The target is a bacterial Death on curing protein-like protein: MNEPTWLTEQMVLAIHEDLISQYGGLSGVRDSPLLAASLARPQHRFSYQSEVSLWELAAAYCFALCKNHPFVDGNKRTAFMAMYIFLGLNGYGFNAPEPEIVLVMEGLASGEIDENALHVWLEKYADKLL

The starting binder is an antibody Fv: VH: QVQLVQSGAEVKKPGASVKVSCKASGYKFIIRSIHWVRQAPGQGLEWMGYIIPIYGTASYHQNFKDRVTMTRDTSISTAYMELSRLRSDDTAVYYCARARGFLSPLTSLDIWGQGTTVTVSS VL: DIVMSQSPSSLSASVGDRVTITCKSSQSLLKKKNGLNALAWYQQKPGKSPKLLIYWASWRASGVPDRFSGSGSGTDFTLTISSLQPEDFATYYCQQSYSPLTFGQGTKLEIK

Binder residues carry H: or L: for the heavy or light chain, and unprefixed residues are the target's. Numbering runs sequentially along each chain. The structures and binding effects here, however plausible, are computed predictions, not measurements.

The site centres on target residues G93 to N95, where H:F102 pairs backbone to backbone with F94, and H:R100 and H:T107 hydrogen-bond to N95. The heavy chain also covers a helical surface including D18, M81, Y84 and I85, and reaches L129 and L130. The light chain meets P97 and the stretch from E123 to D127. Each variant is compared with its parent sequence, the best design up to that point.

Carrying H:Y55H and H:F102M, the Fv is predicted to bind more weakly than the parent sequence. H:Y55 hydrogen-bonds to the backbone of I85 and L89, while H:F102 rests against Y84. Histidine has a shorter reach and methionine has no ring, so either could be responsible, but the variant gives no reliable pose to check. Both are dropped.

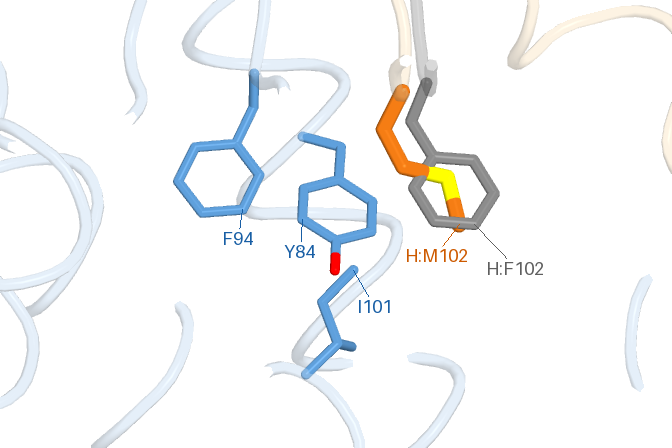
H:F102M beside Y84, F94 and I101, with the old side chain gray, the new one orange and target residues blue. Here and below, any dashes link polar atoms that lie close in one sampled model; the text goes by what most predictions agree on, which may be fewer bonds.

When you put H:Y50V and L:N34I into the binder, predicted affinity falls. In the parent, H:Y50 lies against L130, and L:N34 against K124 and Y125. Valine may fall short of L130, and isoleucine may fit poorly in place of a polar amide. The new arrangement is uncertain, and the parent stays.

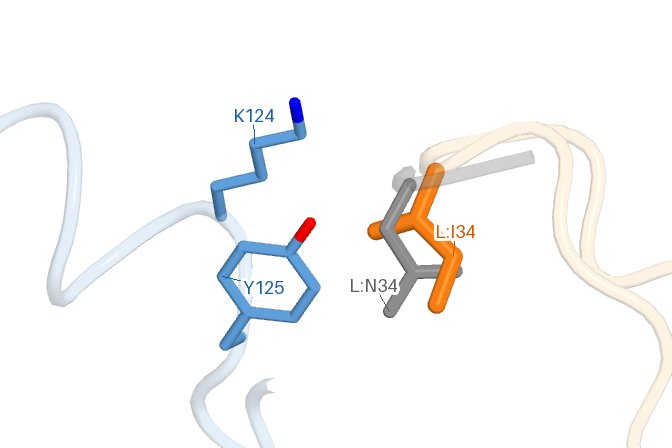
L:N34I with K124 and Y125.

The substitution H:S104V underperforms the parent sequence by a wide margin in the predictions. The serine sits against G93, which has no side chain, so it lies close to the target's backbone. Branched valine probably needs more room than that allows, although the model cannot place this variant with confidence.

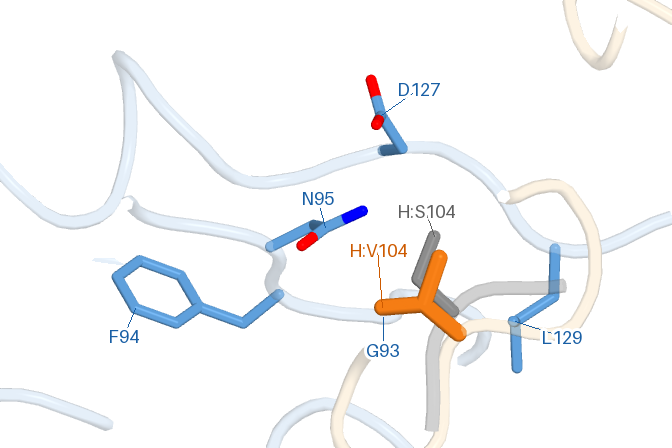
H:S104V among G93, F94, N95, D127 and L129.

With L:N34V, the Fv is expected to be a weaker binder than its parent. No dependable pose shows what becomes of the contacts with K124 and Y125. This time the position changes alone, and the result, consistent with the isoleucine variant, suggests that a branched hydrocarbon is a poor substitute for this asparagine.

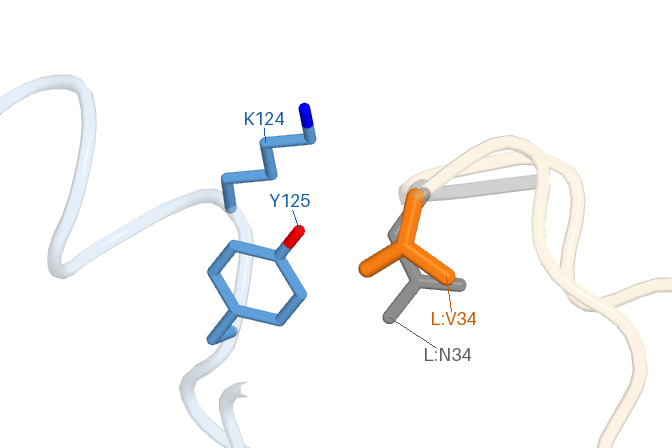
L:N34V next to K124 and Y125.

Put in H:T107I and modelled affinity drops. The threonine hydrogen-bonds to N95, whereas isoleucine keeps the branching but has more bulk and no hydroxyl. Losing that bond is the likely cost, though the variant's geometry is unresolved.

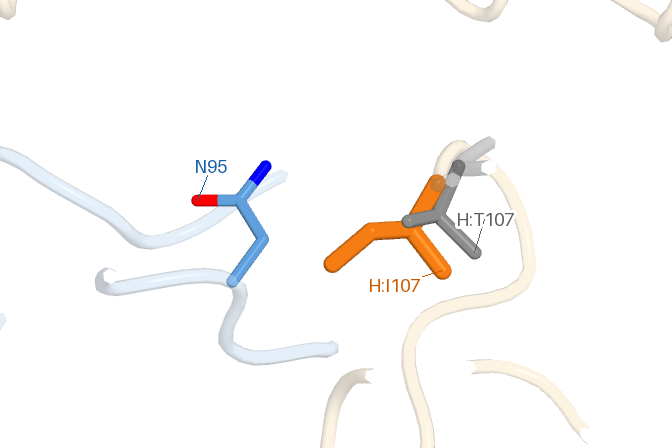
H:T107I and the target's N95.

Together, H:I31T and L:W59Y far outperform the parent sequence in predicted binding. H:T31 touches M81 just as the isoleucine does. L:Y59 keeps the tryptophan's contact with P97 and adds P99, which plausibly helps because proline rings stack well on aromatic faces.

Elsewhere, H:R100 gains a hydrogen bond to the A96 backbone and a contact with E98. H:Y55 trades its backbone partner I85 for G88 while losing its packing there, and H:I54 leaves I85. With so much shifting, neither substitution can take the credit alone. Both are carried forward.

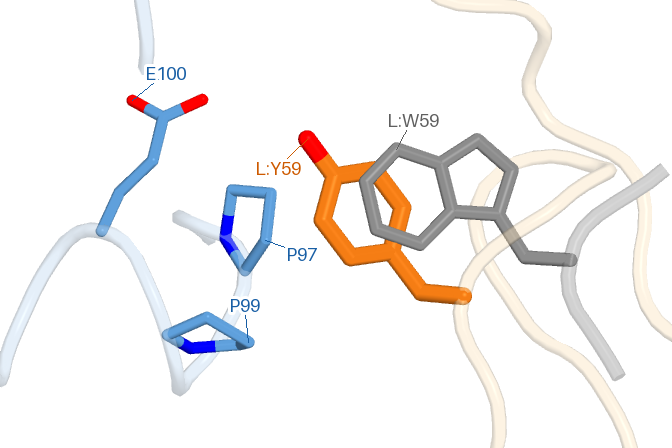
L:W59Y alongside P97, P99 and E100.

Carrying H:S104R, the binder is predicted to be far weaker than this new parent. Here the serine hydrogen-bonds to D127 and the F94 backbone as well as touching G93. Arginine could in principle pair with D127, but no convincing pose emerges. Taken with valine, this points to a cramped spot suited to a small hydroxyl side chain.

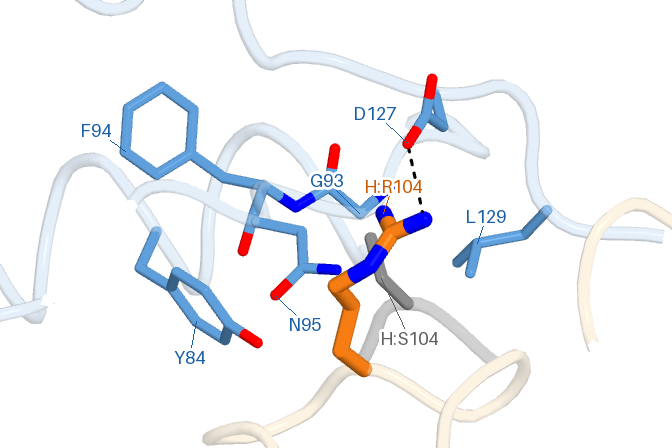
H:S104R amid Y84, G93, F94, N95, D127 and L129.

When you introduce L:K33Y, computed affinity falls sharply. The lysine runs along K124 and hydrogen-bonds to the backbone of E123 and A126. A flexible chain ending in an amine can serve several carbonyls at once, which a rigid phenol probably cannot do here. The tyrosine's own contacts remain uncertain.

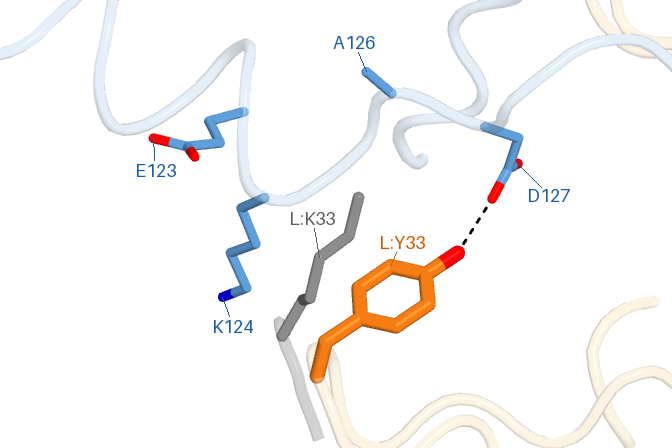
L:K33Y near E123, K124, A126 and D127.

Set against the parent sequence, L:Y59M comes out behind in predicted binding. Methionine keeps P97 but loses P99. Nearby, the contacts of L:L36 with P97 and L:W56 with N95 lose their packing, and L:Y55 loses its bond to the E98 backbone, although H:F102 picks up I101. The tyrosine ring may help seat this whole patch, and it stays.

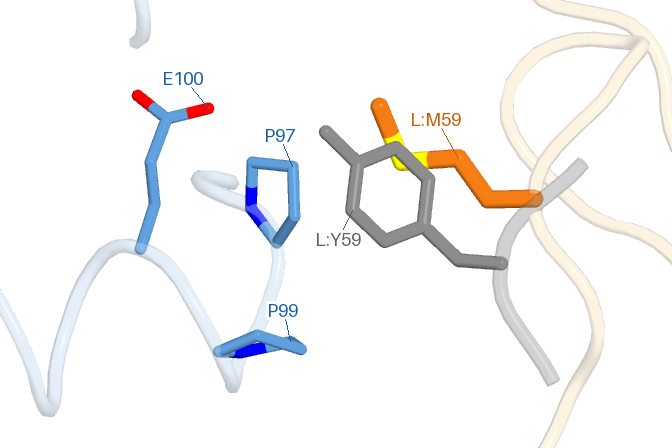
L:Y59M with P97, P99 and E100.

With H:K28I, the Fv is expected to bind more strongly than its parent. The lysine forms a salt bridge with D18. Isoleucine gives that up, still touches D18, and reaches L19 and M81. The H:Y27 backbone also gains a bond to Q22 and H:S104 settles against D127, while L:N34 loses a bond to the K124 backbone. Covering hydrophobic helix surface is probably worth more here than the charge pair. This variant becomes the parent.

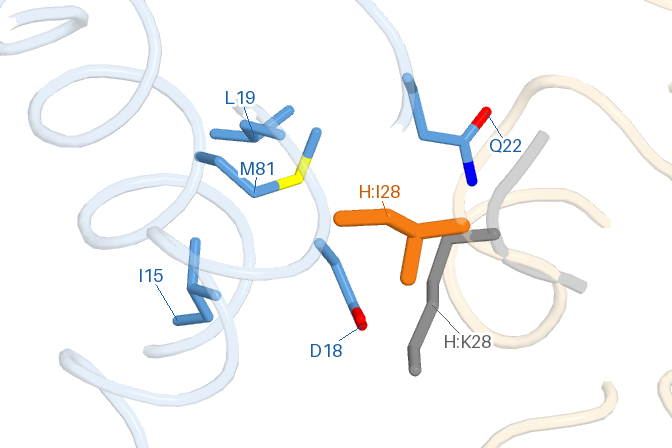
H:K28I facing I15, D18, L19, Q22 and M81.

Put L:W56L into the binder and predicted affinity roughly holds. The tryptophan contacts N95 and P97 and hydrogen-bonds to the N95 backbone, whereas leucine retains only P97. Packing of H:R100 on E98 and L:Y55 on P97 also goes, but so does a close approach between the negative charges of H:D110 and E98. That relief might offset the losses. The parent keeps its tryptophan.

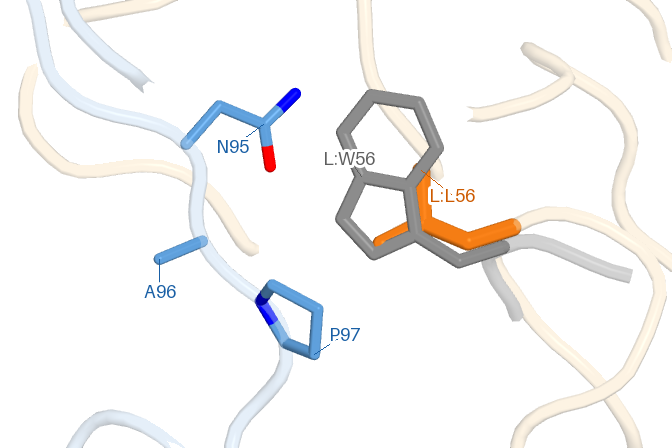
L:W56L beside N95, A96 and P97.

The pair H:Y27H and L:W56H falls far short of the parent sequence in the predictions. H:H27 preserves the backbone bond to Q22, and L:H56 keeps P97 but loses N95. The heavy chain shifts too: H:L103 leaves G88 and L129, and H:Y55 moves from L129 toward G88 and L89. Since leucine also loses N95 at no clear cost, that loss alone cannot explain the result. Polar histidine may cover P97 less well, or H:Y27H may contribute. Neither is kept.

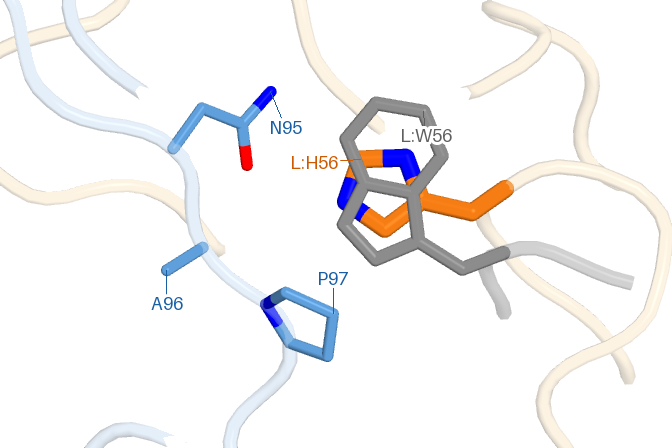
L:W56H beside N95, A96 and P97.

Carrying H:G101Q, the Fv is modelled as a much weaker binder. The glycine only grazes F94 and N95, and the glutamine variant has no trustworthy pose. A side chain here may crowd the target or bend the loop, right beside the backbone pairing of H:F102 with F94.

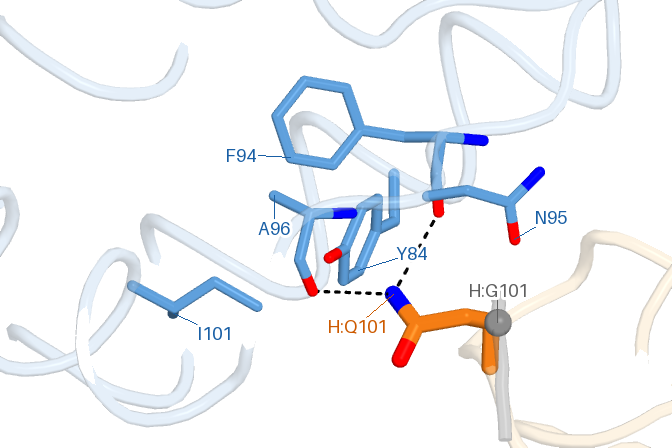
H:G101Q among Y84, F94, N95, A96 and I101.

When you make H:L103F, predicted affinity rises. Phenylalanine keeps the leucine's contacts with G88 and L129 and extends to I85, so the larger ring appears to fill this hydrophobic space more completely. H:Y55 gains a bond to the G91 backbone. The improvement comes despite H:Y27 losing Q22, H:I28 losing L19 and H:T31 losing M81. The substitution joins the parent sequence.

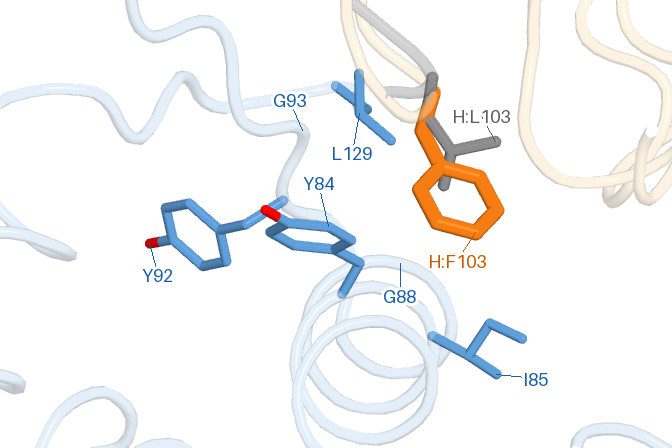
H:L103F surrounded by Y84, I85, G88, Y92, G93 and L129.

In predicted binding, H:T57V about matches the parent sequence. The threonine has no consistent contact with the target, and the similarly sized valine merely brushes L130. The position seems too peripheral for this swap to matter, and threonine is retained.

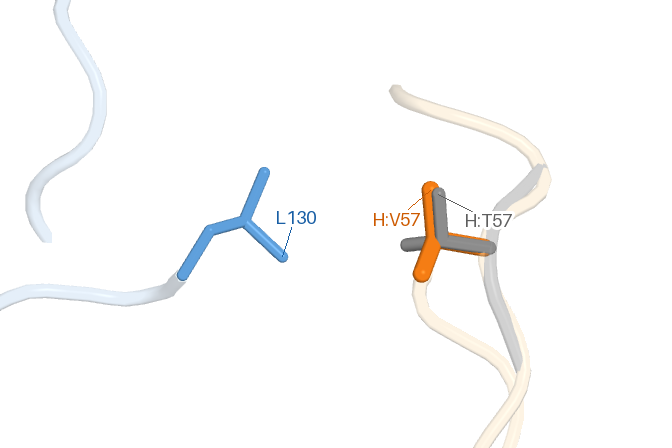
H:T57V and the target's L130.

With H:Y55F and H:F102P, the binder is expected to be far weaker than its parent. Without the hydroxyl, H:F55 loses the bonds to the G88 and G91 backbone and simply rests on G88 and L89. H:P102 still touches Y84 and bonds to it through its backbone, but loses M81 and the pairing with F94, consistent with proline having no backbone NH. The bonds from H:R100 to A96 and H:S104 to F94 also disappear. Disruption of this central network is a plausible cause, though the two substitutions cannot be separated. Both are discarded.

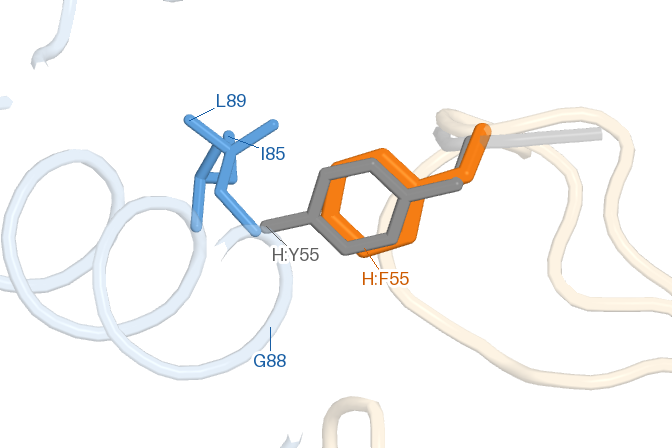
H:Y55F near I85, G88 and L89, with the old binder laid onto the new pose.

The best design overall carries H:K28I, H:I31T, H:L103F and L:W59Y, and is predicted to bind far better than the start: VH: QVQLVQSGAEVKKPGASVKVSCKASGYIFITRSIHWVRQAPGQGLEWMGYIIPIYGTASYHQNFKDRVTMTRDTSISTAYMELSRLRSDDTAVYYCARARGFFSPLTSLDIWGQGTTVTVSS VL: DIVMSQSPSSLSASVGDRVTITCKSSQSLLKKKNGLNALAWYQQKPGKSPKLLIYWASYRASGVPDRFSGSGSGTDFTLTISSLQPEDFATYYCQQSYSPLTFGQGTKLEIK

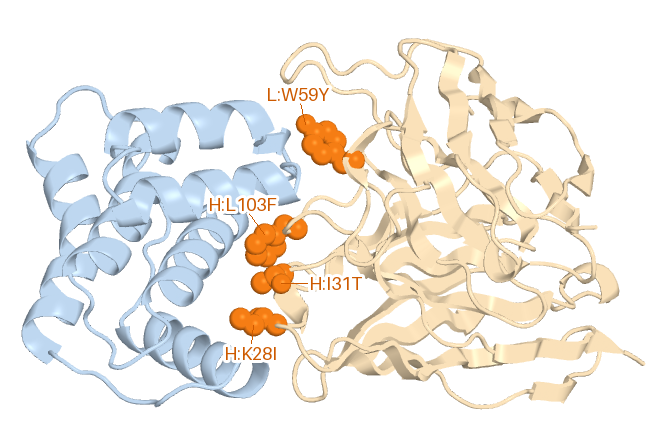
The final complex, with the target pale blue, the binder pale orange and side chains that differ from the start as orange spheres.

For this target, the predictions favor a heavy-chain CDR3 fitted closely along G93 to A96. That means glycine at H:101, a backbone at H:102 able to pair with F94, small hydroxyl side chains at H:104 and H:107, and H:R100 bonding to N95 and A96. Around that polar core they favor hydrophobic cover: H:I28 against M81, H:F102 against M81 and Y84, and H:F103 between I85, G88 and L129. H:Y55 adds hydrogen bonds to the target backbone, though it is never varied alone, and neither is H:T31.

On the light chain, they favor lysine at L:33 for the backbone of E123 and A126, asparagine at L:34, and tyrosine at L:59 across P97 and P99, while L:56 accepts tryptophan or leucine. They argue against added bulk at H:101 or H:104, branched hydrocarbons at H:107 or L:34, tyrosine at L:33 and methionine at L:59. Proline at H:102 and histidine at L:56 are also suspect, on the evidence of paired substitutions only.